# Substitutions at the interface of a minibinder and a DUF4145 protein

The target is a DUF4145 domain-containing protein from a Candidatus Pacearchaeota archaeon, possibly a single domain of the full protein.

Target sequence: MEDIIQEKISADHLLYVSLKYTKTGDVIINLILRWKSIINRCFDALLADAKKRKKIKEIPTIPKHRIEILKEMFKDNENVTKVIEVYEFFNKIQGLDKNVEHEYRKNLTLNVFYNGQWIAINMDKLKEYNALLESFISFVKQSF

Starting minibinder, 63 residues: DEVEELKDAIVNGKGDVKEAFKRLERLIQKAFEDGDKELDKKAMKALMKAAKAYEAREKRKQQ

Predicted complex (target, then binder):
């Protein structure tokens, strides 16, 4: 739990400080990669708790199988389901076609081609992702 | 020590401050990707200190 909090503090520095002075697509990607790492640690904690409570027998080592278990365990939790979808996007983002608009301006936008559609990642979208992540971290903390 | 050089450049307003921020962000990214937790923490701390000092200097210019 402390590792998750420390990584969230670092991600907050990227969102609130780095993107103030270095408004680049690269910093957006860096932030998303840190969010992906945080979500992974949260998934590890949820899976470890599920094994401890004997809801699952073993924690899969194959990433696809880990996600399948999480989807089934939390299928009725809309917030967790949304986090899993966002994680799947973040997990692929480095390999997707991308372009950046308005670097060093407040309307900085990273456009990413995902599942046949261009997704615009601007400051509002980043704040939306951040709010989702904060809610998910709170859910994970309450689960233990 | 490139982290300290970049921090000092930003703090003192020497050279291209935007480029110094950009280079510091690249060092932070590389440290994260390499799993170098000590460099990541050091570079992130330097960024926070540099940003604070730069903001204070910019506010004084506006008075």
């Amino acid at each position: 739990m402390e590792d998750i909090i420390q990584e969230k503090i670092s991600a907050d520095h990227l969102l609130y400080v780095s993107l103030k002075y270095t408004k680049t697509g690269d910093v957006i990607i860096n932030l998303i990669l840190r969010w992906k790492s945080i979500i992974n640690r949260c998934f590890d904690a949820l899976l470890a708790d599920a094994k401890k409570r004997k809801k699952i027998k073993e924690i899969p080592t194959i990433p696809k199988h880990r996600i399948e278990i999480l989807k089934e365990m939390f299928k009725d939790n809309e917030n967790v389901t949304k986090v899993i979808e966002v994680y799947e996007f973040f997990n692929k983002i480095q390999g997707l076609d991308k372009n950046v608009e308005h670097e060093y301006r407040k309307n900085l936008t990273l456009n990413v081609f995902y599942n046949g559609q261009w997704i615009a990642i601007n400051m509002d979208k980043l704040k939306e992702y951040n709010a989702l992540l904060e809610s998910f971290i709170s859910f994970v903390k309450q689960s233990f | 020590d490139e982290v300290e050089e970049l921090k000092d450049a930003i703090v003192n307003g020497k050279g291209d401050v935007k480029e110094a921020f950009k280079r510091l962000e690249r060092l932070i990214q590389k440290a994260f990707e390499d799993g170098d937790k000590e460099l990541d923490k050091k570079a992130m701390k330097a960024l926070m200190k540099a940003a604070k000092a730069y903001e204070a200097r910019e506010k004084r210019k506006q008075q």

The site is mostly helical. It comprises target residues S10, H13, L14, V17, S18, K20, Y21, V27, N30, L33, R34, S37 and R41, with T22 and Y104 in loops. The binder faces it with helices 2 and 3. All structures and binding effects described here come from computation, and none has been measured. Each mutant is made from, and compared with, the working design, which is the highest-ranking sequence up to that point.

## The surface from target V17 to N30

The first mutant is F21W+K22I. In helix 2 of the binder, F21 rests against target Y21, while K22 only grazes target T22 and Y104. Predicted affinity is higher, and this mutant becomes the working design. W21 stays on target Y21, I22 now packs against target Y104, and binder L47 gains contact with target V17. A broader ring and a branched hydrophobic side chain plausibly cover the two tyrosines better, although their contributions cannot be separated.

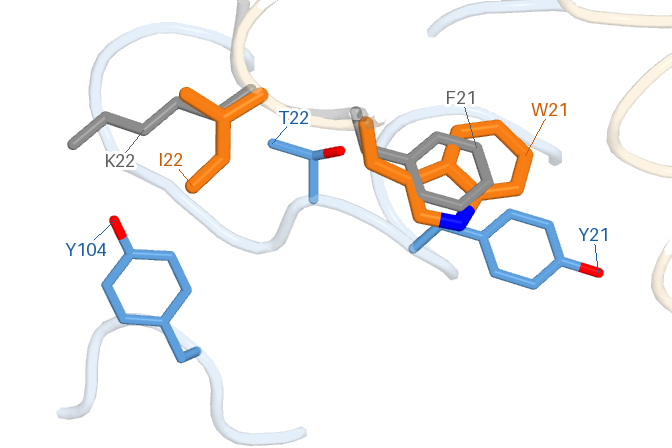
F21W+K22I beside target Y21, T22 and Y104, with old side chains in gray, new ones in orange and target residues in blue. These views use one predicted model apiece and draw its polar contacts as dashes; a bond that most other predictions lack is treated as absent in the text.

Q29R+L47I alters a glutamine in helix 2 that hydrogen-bonds to target N30 and the leucine in helix 3 that touches target V17. The mutant ranks far lower. R29 forms a salt bridge with target D26 and lies against target I29 and N30, but the hydrogen bond is gone, and I47 scarcely reaches target V17 and S18. The new charge pair may not compensate for these losses.

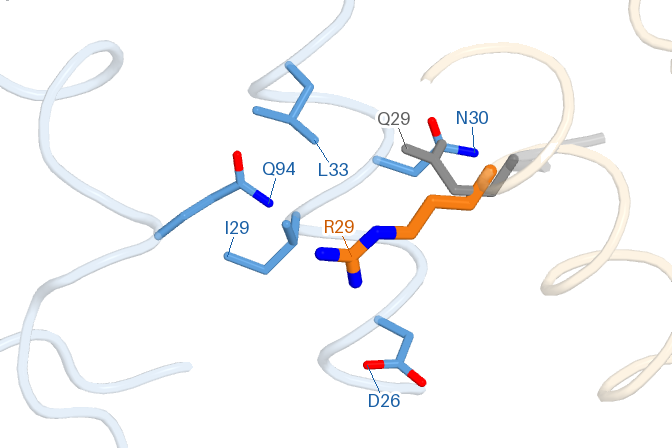
Q29R with target D26, I29, N30 and L33.

E25R+D40N removes two acidic groups from the binder. E25 hydrogen-bonds to target S18 and sits against S18, T22 and V27, and D40 forms a salt bridge with target R34. The pair is computed to be strongly unfavorable, and no reliable binding mode emerges. Arginine may be too long for the space at position 25, and neutral asparagine cannot preserve the salt bridge.

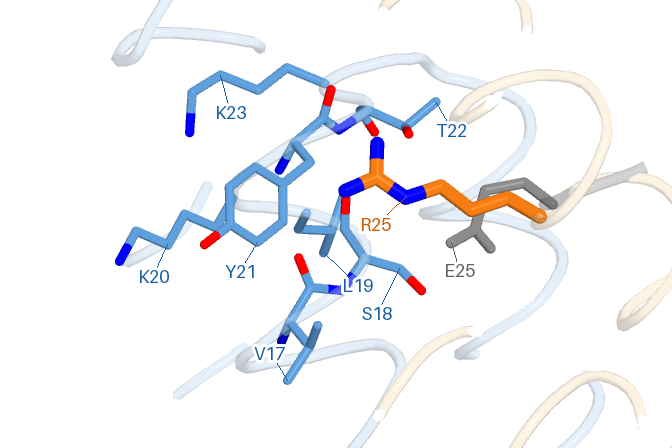
E25R, overlaid on the earlier design's pose, near target S18, Y21 and T22.

W21I+L47S replaces the binder residues that cover target Y21 and V17. This mutant is expected to be a much weaker binder. Its position on the target is uncertain, but both substitutions shrink a hydrophobic side chain and would probably leave this surface less well covered.

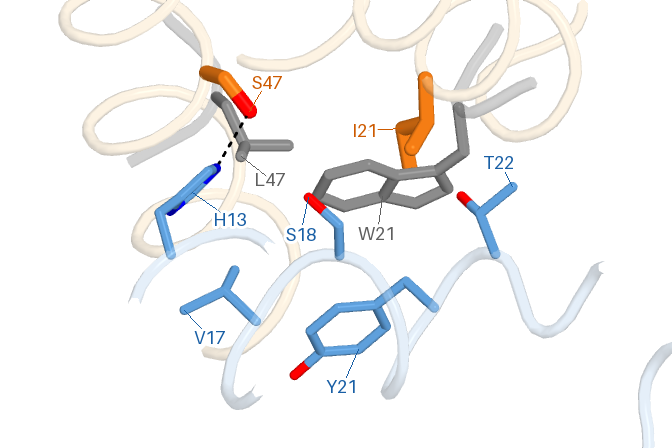
W21I+L47S with target H13, V17, S18 and Y21.

L47W changes only the leucine that meets target V17. Predicted affinity is far lower, and the complex cannot be modelled with confidence. The indole is probably too bulky for this spot, so a larger hydrophobic residue does not necessarily fit better.

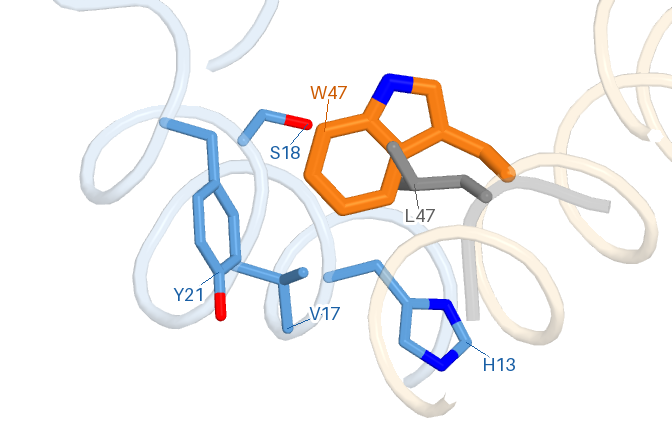
L47W with target H13, V17, S18 and Y21.

E25P+D40E+A51L alters the binder's hydrogen bond to target S18, its salt bridge to target R34 and a small contact with target Y21. The mutant ranks far lower and has no dependable pose. Proline could disrupt helix 2, leucine could crowd the tyrosine, and the longer acid could misplace its charge. None of these possibilities is tested separately.

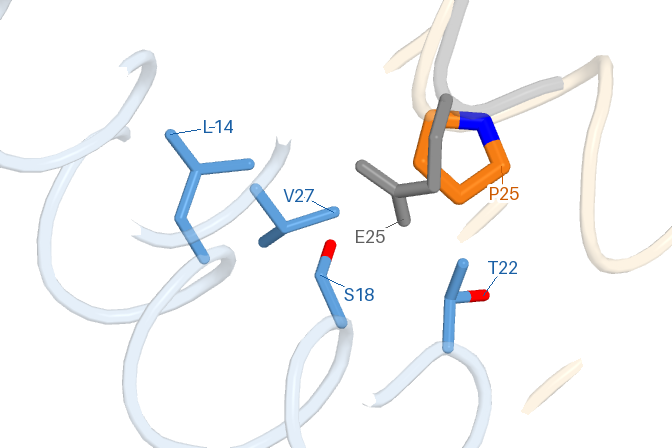
E25P, overlaid on the earlier design's pose, with target L14, S18, T22 and V27.

## The helical face from target S10 to S37

In I28P+L47M, the original isoleucine makes a backbone hydrogen bond with target R34, and the leucine touches target V17. The mutant is predicted to bind much more weakly. The backbone bond survives, but M47 moves to target H13, binder W21 shifts from target Y21 to V17, and binder K18 and I22 leave target Y104. New contacts from binder E25 to target T22 and from binder M48 to target I9 accompany the shift. A proline-induced distortion of helix 2 could explain the rearrangement, though methionine may contribute.

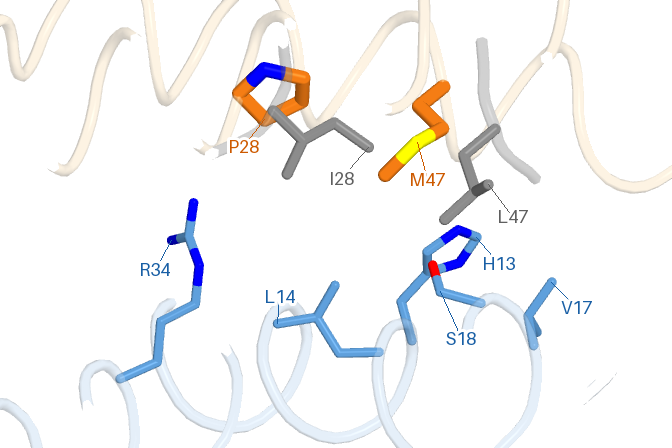
I28P+L47M with target H13, L14, V17, S18 and R34.

F32W+M44Y enlarges two hydrophobic binder residues. F32 lies across target L33, R34 and S37, and M44 covers target S10, H13 and L14. The combination is computed to be highly unfavorable. W32 keeps the phenylalanine's contacts and adds a hydrogen bond to target E7, and binder K37 is no longer close to the like charge of target R41. Y44, however, hydrogen-bonds to and packs on H13 alone, which suggests that a rigid ring fits less well than flexible methionine.

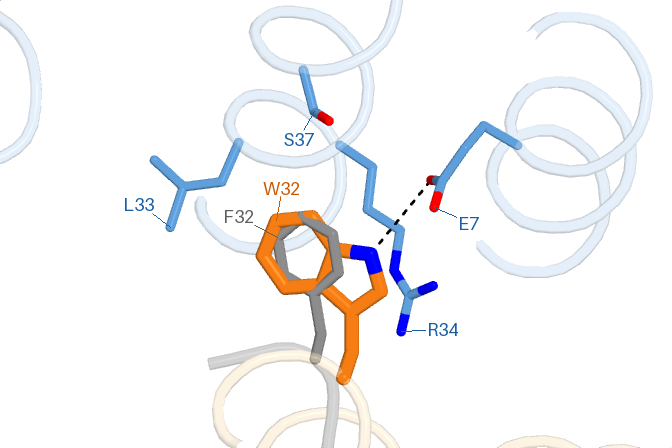
F32W with target E7, L33, R34 and S37.

E25M+F32Y+M48A changes the binder's polar contact with target S18, its ring on target L33, R34 and S37, and its methionine on target H13 and V17. Predicted affinity is much lower, with no trustworthy placement of the binder. The loss of a hydrogen-bonding group at 25 and of hydrophobic bulk at 48 are both plausible causes, and the added hydroxyl at 32 cannot be excluded.

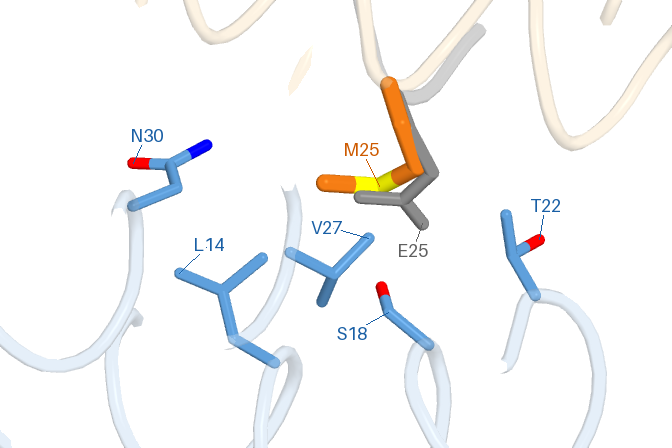
E25M with target L14, S18, T22, V27 and N30.

## Binder helix 2 against target S18, T22 and N30 to S37

E25N acts alone on the glutamate that hydrogen-bonds to target S18 and touches T22 and V27. The mutant is predicted to bind more tightly and becomes the working design, with W21 and I22 retained. N25 hydrogen-bonds to both target S18 and T22 while still packing on T22 and V27, and binder L47 gains contact with target H13. A short, neutral amide can both donate and accept hydrogen bonds, so it probably suits these hydroxyls without the cost of partly burying a charge.

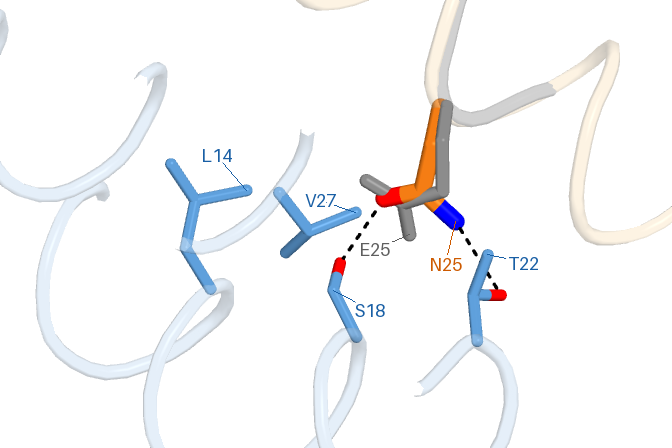
E25N with target L14, S18, T22 and V27.

N25H+F32I+E55K replaces that asparagine, the ring on target L33, R34 and S37, and a helix 3 glutamate that pairs with target K20 and hydrogen-bonds to target Y21. It ranks far lower. H25 keeps the bond to S18 and gains a backbone bond with target N30, but loses the bond to T22. I32 reaches only L33, and K55 gives up the salt bridge and hardly contacts Y21. Binder L47 and M48 also leave target V17. These scattered losses probably outweigh a new salt bridge between binder R26 and target D26.

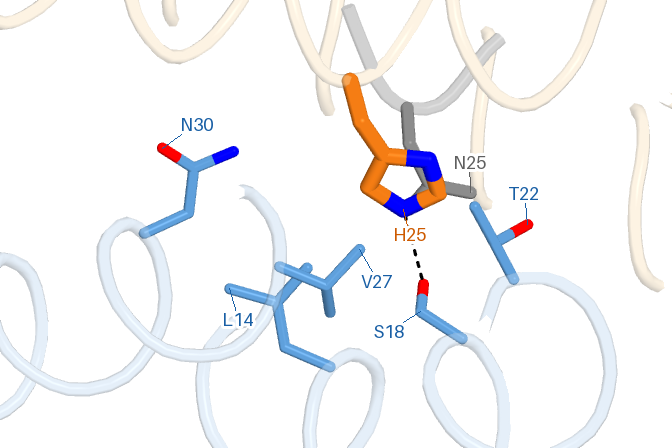
N25H with target L14, S18, T22, V27 and N30.

Q29W+F32N changes the glutamine lying on target N30 and the phenylalanine one turn along, on target L33, R34 and S37. The mutant is expected to be a far weaker binder. W29 packs on target D26 and I29 and has a backbone bond with N30, while N32 touches only L33. Binder R26 pairs with target D26, but the hydrogen bonds from binder N25 to target S18 and from binder I28 to target R34 disappear. Helix 2 may settle differently without the ring at 32.

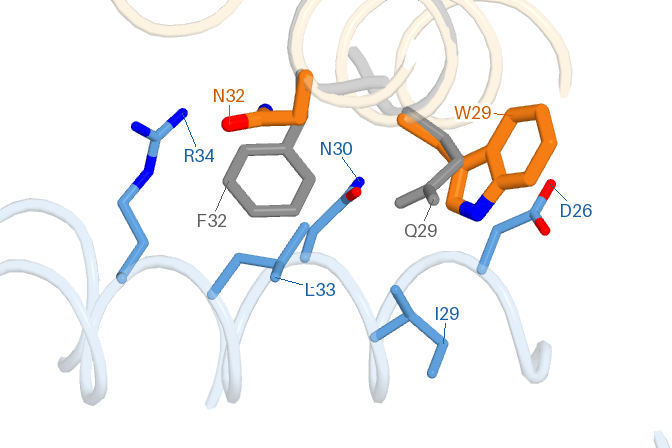
Q29W+F32N, with the old binder overlaid on the new pose, near target D26, I29, N30, L33 and R34.

Q29M+F32G+M44A alters the same two binder positions together with the methionine on target S10, H13 and L14. The set is computed to be very unfavorable and gives no convincing complex. Glycine and alanine probably strip packing from both helices, and glycine also tends to destabilize a helix.

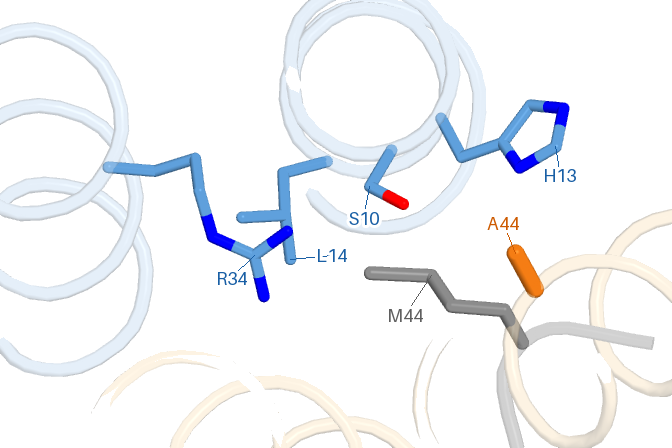
M44A with target S10, H13, L14 and R34.

F32L exchanges only the ring that spans target L33, R34 and S37. Predicted affinity is far lower, and the binder's placement becomes uncertain. Since leucine is also hydrophobic, the position appears to need the breadth of a flat aromatic side chain.

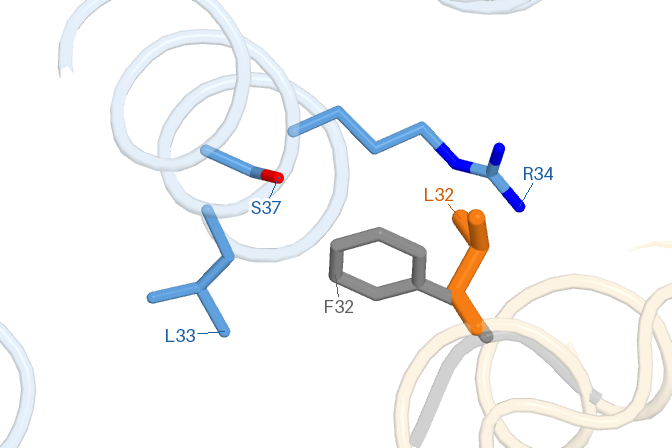
F32L, overlaid on the earlier design's pose, with target L33, R34 and S37.

N25Y replaces the amide bonded to target S18 and T22. This mutant is predicted to bind far more weakly. Y25 hydrogen-bonds to the backbone of target D26 and V27 and packs on D26, V27 and N30. The ring seems too large to stay beside the two hydroxyls, and its new contacts apparently do not replace them.

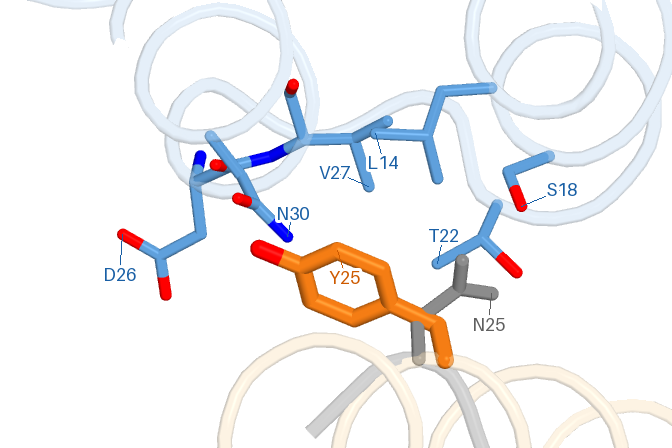
N25Y with target S18, T22, D26, V27 and N30.

N25Y+Q29D repeats that substitution and also changes the glutamine on target N30. The mutant ranks much lower than the working design, and its pose is unresolved. The tyrosine alone could account for a large drop, although D29 may also be repelled by target D26.

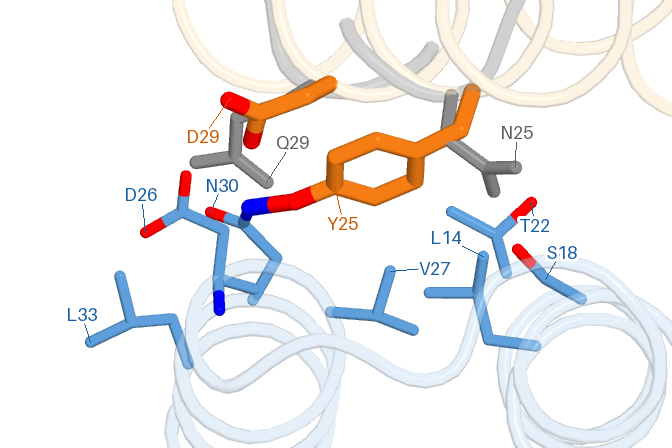
N25Y+Q29D with target S18, T22, D26, V27 and N30.

Q29W, now on its own, replaces the glutamine touching target N30. Predicted affinity is essentially unchanged, and the working design keeps Q29. The indole spreads over target D26, I29, N30 and L33 without an evident benefit. This tolerance implicates F32N in the earlier decline of Q29W+F32N.

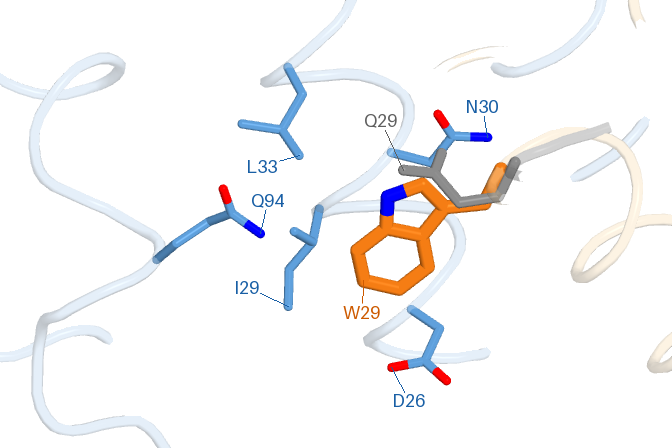
Q29W with target D26, I29, N30 and L33.

F32W, also on its own, enlarges the ring on target L33, R34 and S37. It ranks about level with the working design and is not carried forward. W32 preserves those contacts and hydrogen-bonds to target E7, and binder Q29 bonds to target R34. Binder K37 again moves away from target R41, but binder I28 loses its bond with R34 and L47 leaves target H13, so gains and losses may cancel. The result points to M44Y as the likely liability in F32W+M44Y, although that mutant still had E25.

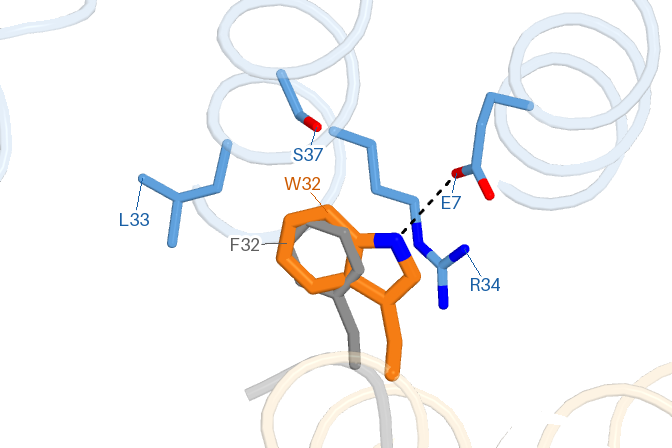
F32W with target E7, L33, R34 and S37.

## Target K20, Y21 and N30

Q29A+Y54A+E55D shortens three binder side chains. Q29 touches target N30, Y54 lies on target Y21, and E55 pairs with target K20 and hydrogen-bonds to Y21. The mutant is expected to be a stronger binder and becomes the working design. A29 and A54 keep their contacts with N30 and Y21. D55 retains the salt bridge and hydrogen bond and adds a backbone hydrogen bond with Y21. Shorter side chains may let helix 3 sit closer to this end of the site, but no single substitution can be credited.

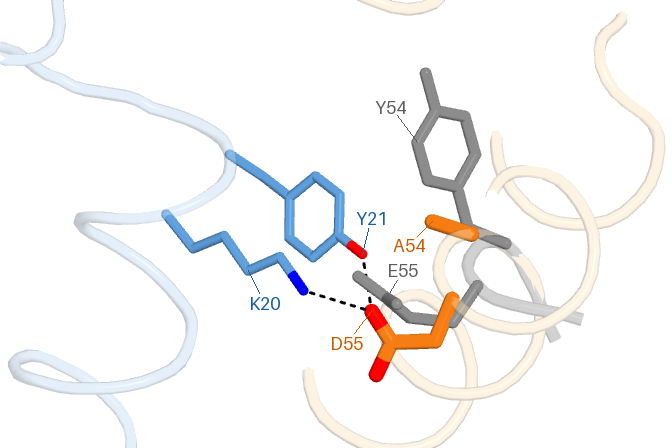
Y54A+E55D with target K20 and Y21.

## The resulting interface

The best design carries F21W+K22I+E25N+Q29A+Y54A+E55D. It ranks far higher than the starting design, and its interface is predicted with confidence.

Final sequence: DEVEELKDAIVNGKGDVKEAWIRLNRLIAKAFEDGDKELDKKAMKALMKAAKAADAREKRKQQ

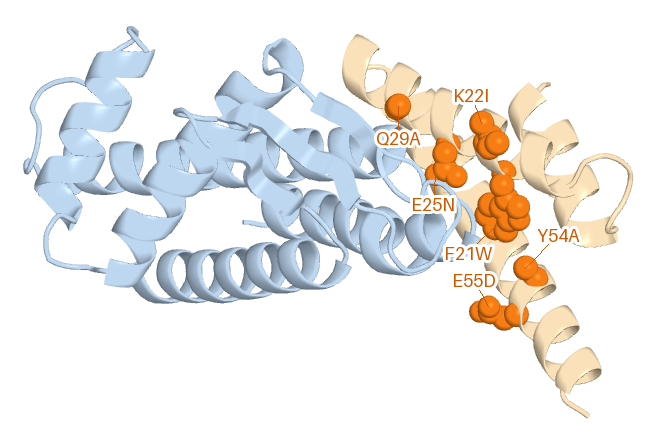
The final complex, with the target in pale blue, the binder in pale orange and side chains that differ from the start as orange spheres.

The predictions favor an aromatic residue, phenylalanine or tryptophan, at binder position 32 over target L33, R34 and S37, and a short, neutral amide at 25 between target S18 and T22. Single substitutions support both preferences. They also favor leucine over tryptophan at 47, which joins M44 and M48 in covering the target surface from S10 to V17. The support for keeping those methionines comes only from combined mutants.

Around target Y21 and Y104, the favored arrangement is binder W21 and I22, with alanines at 51 and 54. Acidic residues face the target's positive charges, with D40 on R34, and D55 and E58 on K20. Position 29 appears permissive, accepting glutamine, tryptophan or, in combination, alanine. Binder K37 remains near target R41, a like-charge pairing that no mutant tests directly.

The predictions disfavor a large ring at 25 or 47 and a nonaromatic residue at 32. With less certainty, they also argue against proline in helix 2, shrinking the hydrophobic residues at 21, 44, 47 or 48, and removing the negative charge at 40 or 55.